Scientist: The surface this binder covers combines a helix, a run of exposed strand and the neighbouring loops on a nucleotidyltransferase domain-containing protein from a Rhodospirillaceae bacterium.

The target sequence is: MSIGELTRLDTVVQVLRAHEAALQRDGVRHVDVFGSLARGSADVRSDVDLCVELDPAARAKGFAQVGQIEDLRAQLRAIVGAPVDLVVAPVSKPDLRRHIDEDAVRAF

The starting design, a 66-residue minibinder, is: MSKKEVKKIVDKYDLPKEAKEFVIELVDYSGNFSKEELKDLASSYNKKQFEKGKKWLSKPIKKYGN

The two are predicted to dock like this:
């Protein structure tokens, strides 16, 4: 990595941090980057894998949470400027949890 | 809860087959659904919410398998 230049990972992390206050007002407690971008194996066409933790009080109840999560995915896509694959913590599927645990880079 | 346990509960509610499958995968994916929250999810089915968000889980689950 050149001195004074940002990787794609660094750029995504910085833009997520720049939107931290807005995301927290919408109930997003934390955002992690994982997957190929966090591992350094992504190219410019790779989707951005994000794992979010929501405040419990901000989660919509019942089935309304399905639409809430899609709204958040669309918001994150607009922020990072690339397609987003969104995961909401906590994750119980073993392989997915392991990949997140191994790779995650905390944006905020 | 196992997928089999989730399915037994979800099958008691009147929602489309595709939506039942989605709810089973959502609860299996997340470690934080109580039995009461599952019942609330199944009993509050909303077609507009489902159509809006039905593809959300398929990408992460397909990408990482289990």
């Amino acid at each position: 990595m050149s001195i004074g230049e940002l990787t794609r990972l660094d750029t995504v992390v910085q833009v997520l941090r720049a939107h931290e206050a807005a995301l927290q007002r919408d109930g997003v407690r934390h955002v992690d980057v994982f997957g190929s971008l966090a591992r350094g194996s992504a190219d410019v066409r790779s989707d951005v894998d994000l794992c979010v933790e929501l405040d419990p009080a901000a989660r919509a109840k019942g089935f309304a949470q399905v639409g809430q999560i899609e709204d958040l995915r669309a918001q994150l896509r607009a922020i990072v400027g690339a397609p987003v694959d969104l995961v909401v913590a906590p994750v119980s599927k073993p392989d997915l949890r392991r990949h997140i645990d191994e790779d995650a880079v905390r944006a905020f | 809860m196992s997928k089999k346990e989730v399915k037994k509960i979800v099958d008691k509610y009147d929602l489309p087959k595709e939506a039942k499958e989605f709810v089973i995968e959502l609860v299996d994916y997340s470690g934080n659904f109580s039995k009461e929250e599952l019942k609330d999810l199944a009993s509050s089915y909303n077609k507009k919410q489902f159509e809006k968000g039905k593809k959300w889980l398929s990408k992460p689950i397909k990408k990482y398998g289990n």

Colleague: All the structures and effects we discuss come from a prediction model, so real binding may differ. Each trial starts from the current lead, the best design so far, and is compared with it.

Scientist: What does Asn32Val/Tyr64Met do?

Colleague: The binder's loop residue Asn32 rests on target Pro90, and Tyr64, in its fourth helix, lies against target Phe34, Leu96 and His99. The pair is predicted to be helpful and becomes the current lead. Val32 has no stable partner, while Met64 meets target Asp85 and Val87. Binder Tyr29 now pairs backbone to backbone with target Val88, so the benefit may involve a shift in how the binder sits.

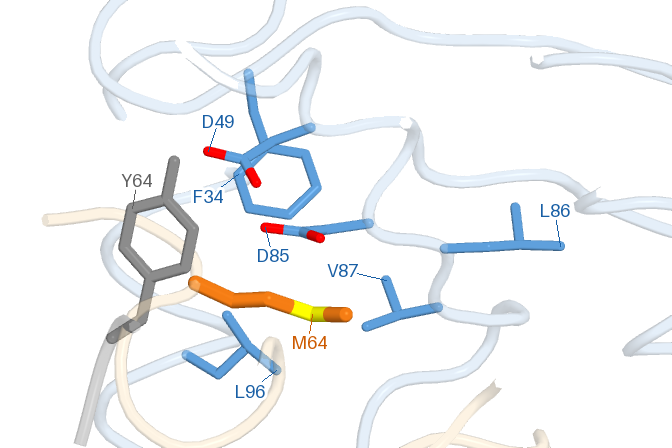
Tyr64Met, with the old binder overlaid on the new pose, shows the old side chain in gray, the new in orange, and target residues including Phe34, Asp85, Val87 and Leu96 in blue. Each close-up shows one of several predicted models, with close polar atoms joined by dashes; the description keeps to bonds found in a majority of the models.

Scientist: And Tyr29His/Leu41Ala?

Colleague: Besides that backbone bond, Tyr29 in the binder's second helix touches target Val87, Lys93 and Leu96. Leu41, in the third, touches target Phe63 and Gln65. Predicted affinity falls sharply. No reliable pose emerges, but both replacements are smaller and less hydrophobic, which may leave both patches poorly covered.

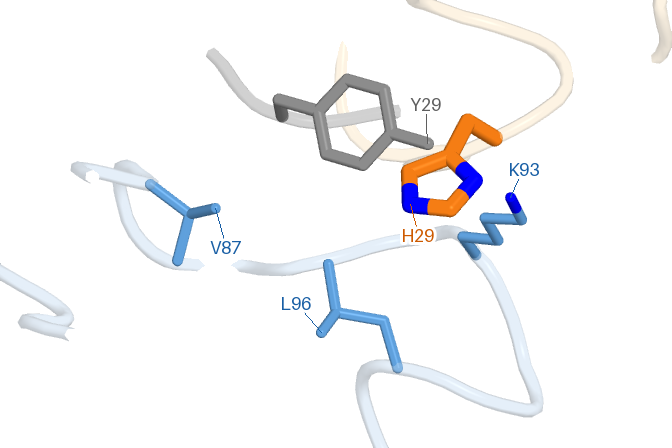
Tyr29His is overlaid on the earlier pose beside target Val87, Lys93 and Leu96.

Scientist: What about Leu41Met/Lys59Arg?

Colleague: Leu41 still lies on target Phe63 and Gln65, while Lys59, in the binder's fourth helix, has no consistent contact. Predicted affinity rises, and both substitutions are kept. Met41 adds target Gly62 to its partners, and Arg59 forms salt bridges with target Asp47 and Asp85. Arginine's broad, positive tip plausibly suits this acidic pair, though methionine may contribute too.

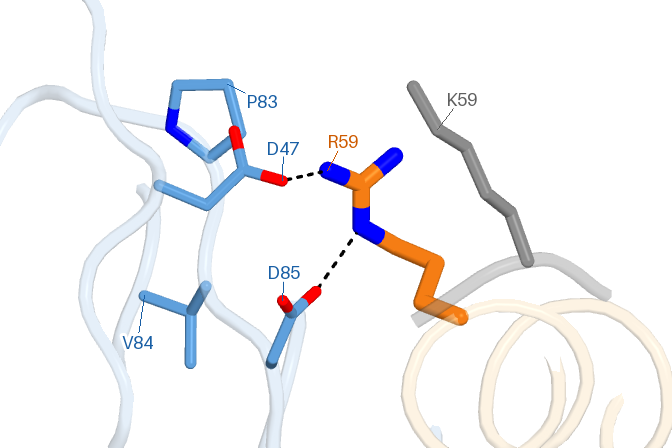
Lys59Arg is shown with target Asp47, Pro83, Val84 and Asp85.

Scientist: How does Ser30Gln/Arg59Val fare?

Colleague: Ser30, in a binder loop, hydrogen-bonds through its backbone to the target's Arg59, while the binder's own Arg59 holds those aspartates. This is predicted to be very harmful. Gln30 reaches target Val87 and the Val88 backbone, but Val59 only grazes the acidic pair. Losing the salt bridges probably outweighs what glutamine adds.

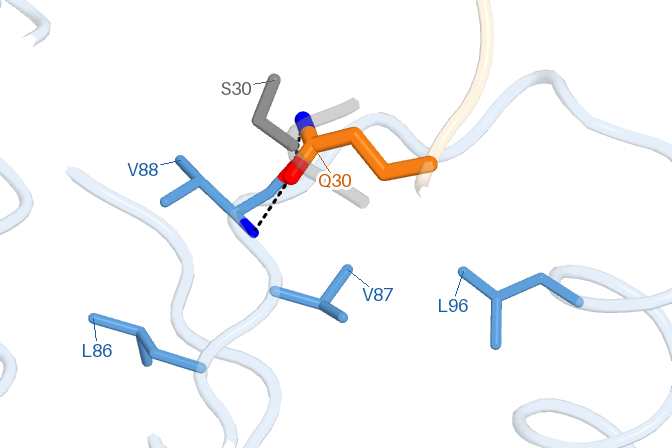
Ser30Gln appears near target Val87 and Val88, with the old binder overlaid on the new pose.

Scientist: What happens with Asn46Asp/Met64Phe?

Colleague: The binder's loop residue Asn46 just brushes target Phe63, and Met64 now sits against target Phe34 and Leu96. The combination is predicted to be helpful and takes over as the current lead. Asp46 stays peripheral, and Phe64 keeps methionine's partners. A rigid aromatic ring may fit that hydrophobic patch better, but the contacts do not establish which substitution helps.

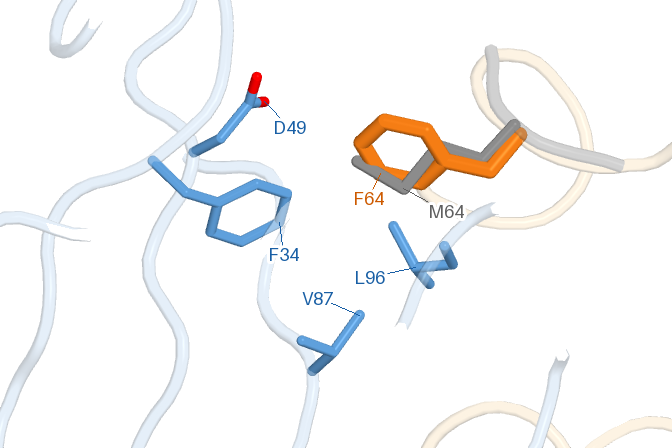
Met64Phe is drawn with target Phe34, Asp49, Val87 and Leu96.

Scientist: And Asp28Glu/Phe64Leu?

Colleague: Asp28, in the binder's second helix, leans on target Lys93, and Phe64 covers target Phe34 and Leu96. Predicted affinity falls steeply. Glu28 keeps its partner and gains a backbone bond with target Ser92, whereas Leu64 leaves the hydrophobic patch and merely skims target Lys93. Leucine may lack the necessary reach, although Glu28 could share the blame.

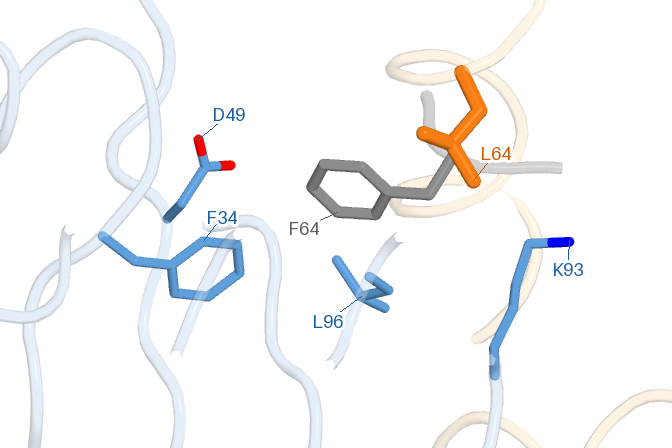
Phe64Leu is shown among target Phe34, Asp49, Lys93 and Leu96.

Scientist: What of Asp28Glu/Arg59Lys?

Colleague: Asp28 touches target Lys93. Binder Arg59 bridges target Asp47 and Asp85, lies against Val84 and the similarly charged Arg73, and hydrogen-bonds to the Val84 backbone. The pair is predicted to be strongly harmful. Glu28 adds backbone bonds with target Ser92 and Lys93, but Lys59 retains only the Asp47 bridge while staying near Arg73. Charge alone seems not to replace arginine's network, though Glu28 is again a possible culprit.

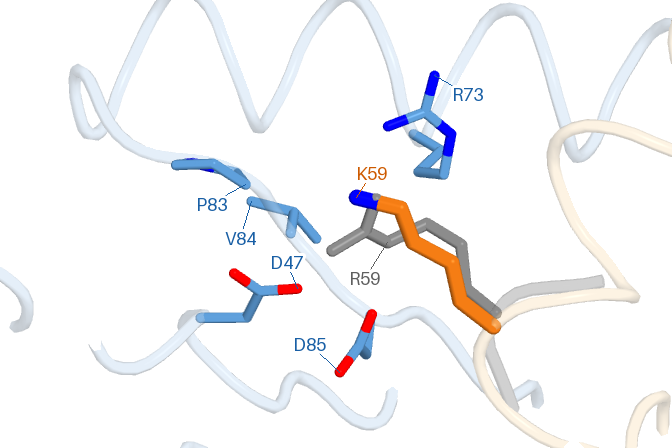
Arg59Lys appears with target Asp47, Arg73, Val84 and Asp85.

Scientist: How about Asp28Arg/Trp56Phe?

Colleague: Asp28 has the same lysine neighbour. Trp56, in the binder's fourth helix, nestles against target Ile69, Glu70 and Leu86, with hydrogen bonds to Glu70 and the Leu86 backbone. There is a large fall in predicted affinity. Arg28 gains backbone bonds but brings positive charge near target Lys93, and Phe56 touches only target Glu70 and Arg73. Repulsion may matter, as may losing the large indole ring and its hydrogen-bond donor.

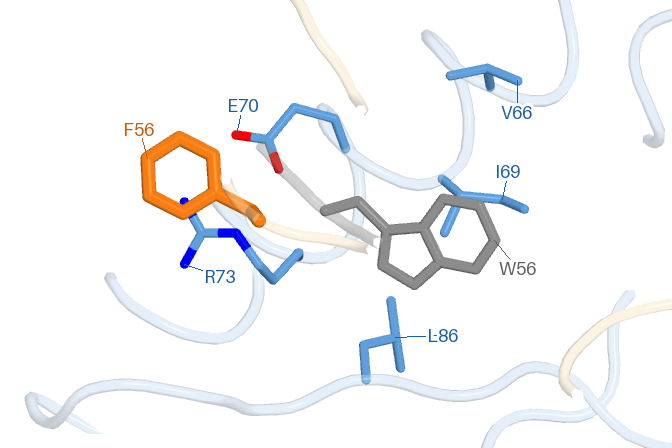
Trp56Phe is drawn beside target Ile69, Glu70, Arg73 and Leu86.

Scientist: What does Tyr29Phe/Gln49Arg give?

Colleague: Binder Tyr29 covers target Val87, Lys93 and Leu96. Gln49, in the fourth helix, touches target Phe63 and Ala64 and hydrogen-bonds to the Gly67 backbone. Together the substitutions are predicted to be very harmful. The binder cannot be placed with confidence, so the missing hydroxyl and the longer, charged arginine are only candidate explanations.

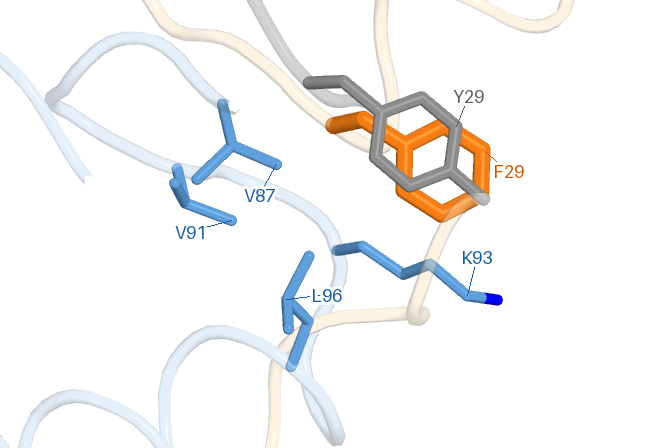
Tyr29Phe is superimposed on the earlier pose with target Val87, Val91, Lys93 and Leu96.

Scientist: And Met41Phe/Gln49Asp?

Colleague: Binder Met41 lies over target Gly62, Phe63 and Gln65, and Gln49 makes that bond to Gly67. Predicted affinity falls. Phe41 trades target Gln65 for Val66, while Asp49 keeps glutamine's packing but loses the hydrogen bond. Aspartate is shorter and has no side-chain donor, which could explain part of the decline.

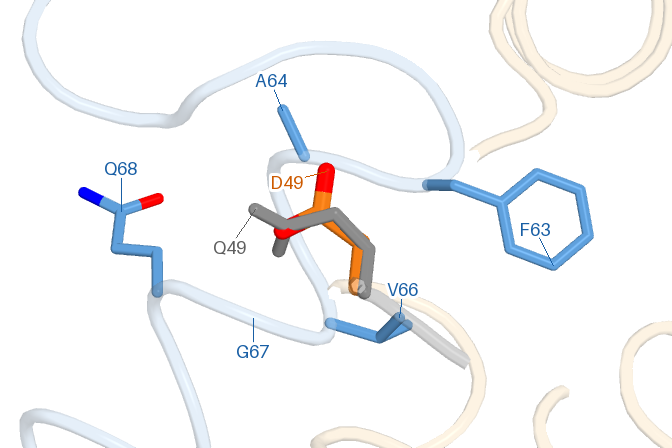
Gln49Asp is shown against target Phe63, Ala64 and Gly67.

Scientist: What comes of Asp40Ile/Asn66Tyr?

Colleague: Asp40, in the binder's third helix, hardly reaches target Gly62 and Phe63, and the terminal Asn66 bonds through its backbone to target Lys93. This trial is predicted to be highly harmful. Ile40 stays marginal, and Tyr66 finds no lasting partner. Such small contact changes do not explain so large a loss.

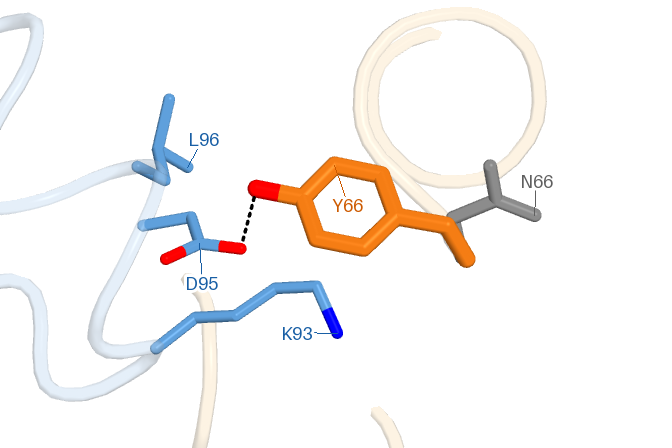
Asn66Tyr appears with target Lys93, Asp95 and Leu96.

Scientist: And with Phe50Trp/Phe64Asn?

Colleague: Both belong to the binder's fourth helix, with Phe50 on target Phe63 and Phe64 on target Phe34 and Leu96. Predicted affinity falls a long way. Trp50 still meets Phe63, but binder Phe22 no longer does, and Asn64 makes no stable contact. The bulkier ring may crowd its neighbours, while small, polar asparagine probably leaves the hydrophobic patch bare.

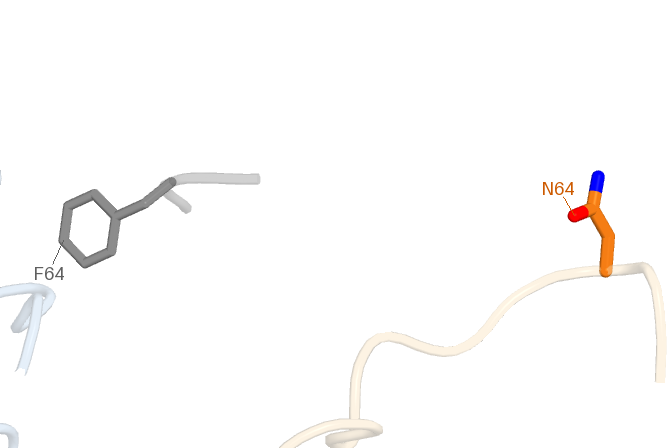
Phe64Asn is shown with the old binder overlaid on the new pose and no target residue near enough to draw.

Scientist: How does Leu15Lys/Tyr29Thr turn out?

Colleague: Leu15, in a binder loop, grazes target Phe63, while Tyr29 touches target Val87, Lys93 and Leu96 and pairs with the Val88 backbone. The change is predicted to be severely harmful. Lys15 has no settled contact, Thr29 only brushes target Ser92, and the following binder loop rearranges its contacts. Threonine is probably too short to supply tyrosine's packing.

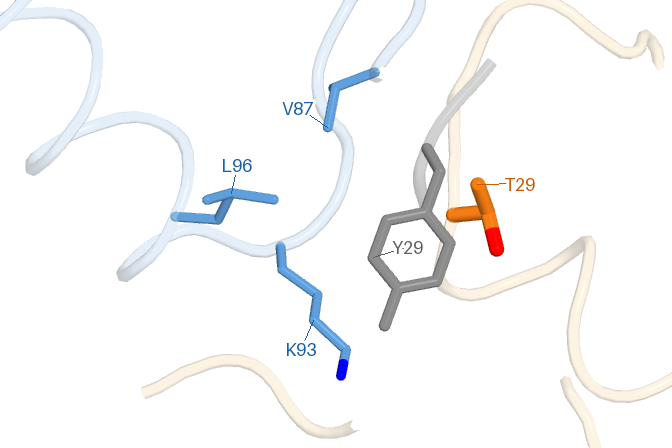
Tyr29Thr is drawn with target Val87, Lys93 and Leu96.

Scientist: What about Gly53Lys/Phe64Trp?

Colleague: Gly53, in the binder's fourth helix, scarcely meets target Val66, and Phe64 occupies the target's Phe34 and Leu96 patch. Predicted affinity falls greatly. There is no trustworthy pose to inspect, but both substitutions add bulk, and either might obstruct the helix's approach.

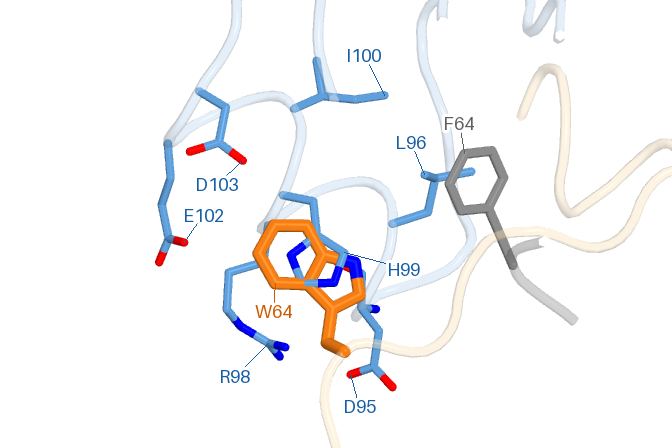
Phe64Trp is laid over the earlier pose near target Leu96, His99 and Ile100.

Scientist: And Tyr45Arg/Phe64Leu?

Colleague: The binder's loop residue Tyr45 rests against target Phe63, and Phe64 against target Phe34 and Leu96. Replacing both is predicted to be very harmful. The resulting pose is uncertain, though removing an aromatic ring from each of two hydrophobic patches is a plausible cause.

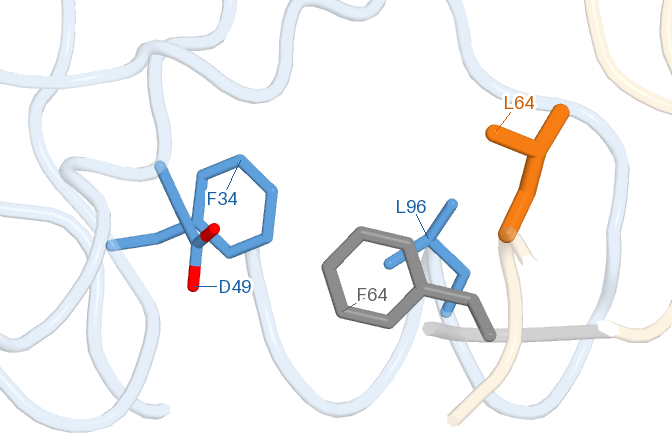
Phe64Leu is overlaid on the earlier pose with target Phe34, Asp49 and Leu96.

Scientist: What follows from Val32Tyr/Trp56Met?

Colleague: In the current lead, Val32 touches target Pro90, and Trp56 spans target Ile69, Glu70 and Leu86. Predicted affinity falls heavily. Tyr32 leaves the proline and bonds through its backbone to target Arg59. Met56 keeps Ile69 and Glu70 but, like phenylalanine earlier, loses Leu86. That suggests tryptophan matters by engaging the target's helix and strand at once, although neither trial isolates it.

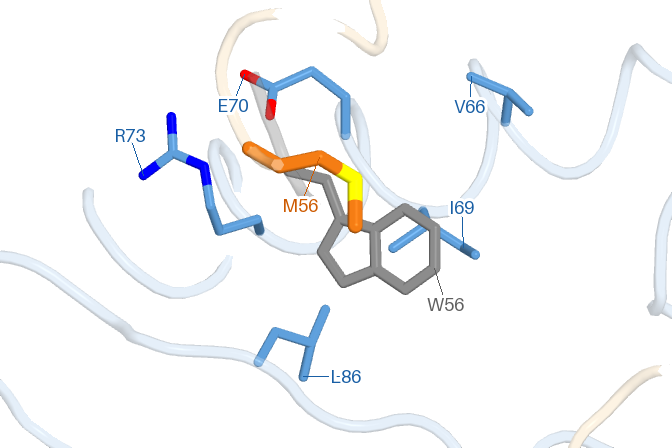
Trp56Met appears beside target Ile69, Glu70, Arg73 and Leu86.

Scientist: How does Val23Pro/Arg59His do?

Colleague: Val23, in the binder's second helix, touches target Phe63, and binder Arg59 bridges target Asp47 and Asp85. The pair is predicted to be harmful. Pro23 loses its contact, and His59 lies against target Arg73 and Asp85 without salt bridges. Proline may distort the helix, and mostly neutral histidine probably serves the aspartates poorly.

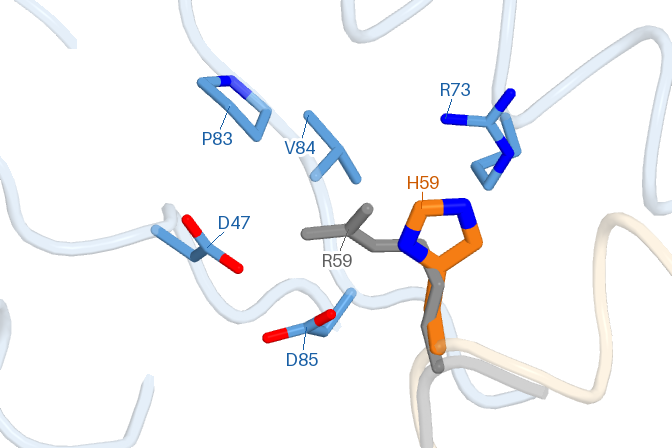
Arg59His is shown with target Asp47, Arg73, Val84 and Asp85.

Scientist: And Lys55Asp/Arg59Tyr?

Colleague: Lys55 rests on target Glu70, one helical turn from binder Arg59 and its salt bridges. Here predicted affinity falls sharply. Asp55 disengages, and Tyr59 simply lies against target Asp85. Removing two positive charges and adding a negative one probably suits this largely acidic surface badly.

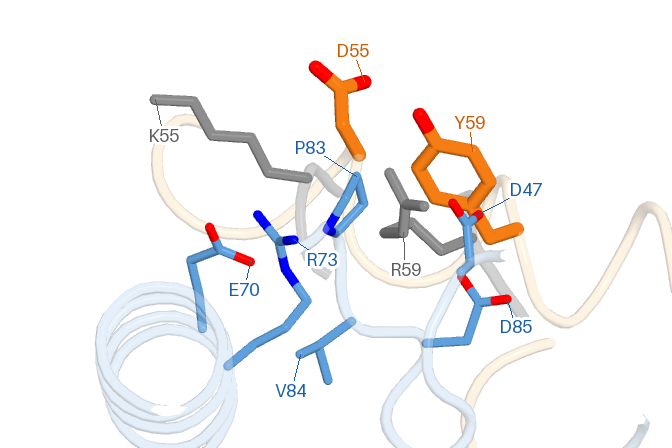
Arg59Tyr and Lys55Asp are drawn with target Asp47, Glu70, Arg73 and Asp85.

Scientist: What does Phe33Leu/Ser44Thr do?

Colleague: Both sit in binder loops, where Phe33 skims target Arg59 and Gln65 and Ser44 hydrogen-bonds to the backbone of target Phe63. The pair is predicted to be harmless, with no clear gain, so the current lead stays. Leu33 remains peripheral, and Thr44 preserves the bond, presumably because it also carries a hydroxyl.

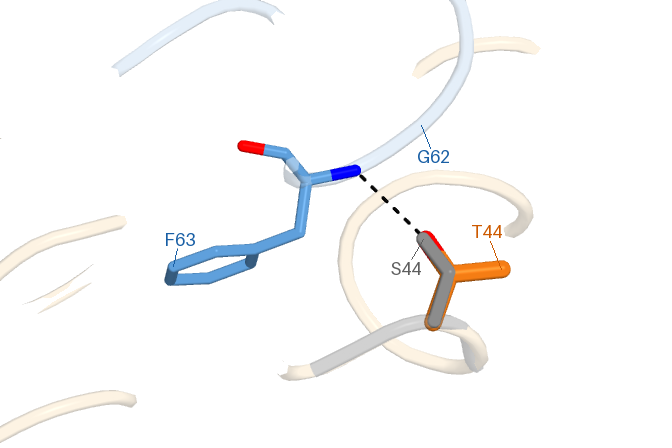
Ser44Thr appears next to target Gly62 and Phe63.

Scientist: Which design is best overall?

Colleague: It is the one carrying Asn32Val/Leu41Met/Asn46Asp/Lys59Arg/Tyr64Phe. Its predicted affinity is far above the starting design's, and its interface is modelled with confidence.

Its sequence is: MSKKEVKKIVDKYDLPKEAKEFVIELVDYSGVFSKEELKDMASSYDKKQFEKGKKWLSRPIKKFGN

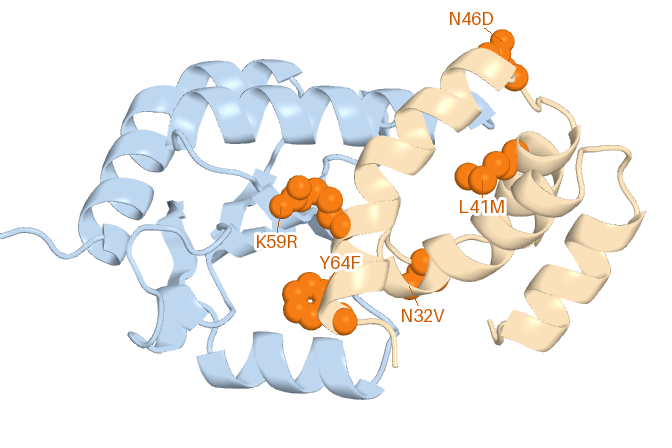
The whole final complex shows the target in pale blue and the binder in pale orange, with side chains that differ from the start as orange spheres.

Scientist: So what does this target want from a binder?

Colleague: Because the substitutions come in pairs, preferences at single positions are inferences. The predictions favor a hydrophobic cradle around target Phe63, built from binder Phe22, Val23, Met41, Tyr45 and Phe50. At its rim, binder Gln49 and a small hydroxyl side chain at position 44 hydrogen-bond to the target backbone.

They also favor particular aromatic rings on the binder: Tyr29 over target Val87 and Leu96, Trp56 between target Ile69 and Leu86, and Phe64 against target Phe34 and Leu96. The target's acidic residues are best met by positive ones, especially binder Arg59 at Asp47 and Asp85, supported by binder Lys63 at Asp49 and Asp85 and binder Lys52 at Asp71.

The predictions argue against shrinking those aromatic anchors or swapping their rings, replacing binder Arg59, or putting acidic residues at binder positions 49 and 55. Designs that alter binder Asp28 or enlarge Gly53 also do poorly. What they favor overall is closely fitted hydrophobic packing, with hydrogen bonds to exposed backbone and an arginine that reaches both of its aspartate partners.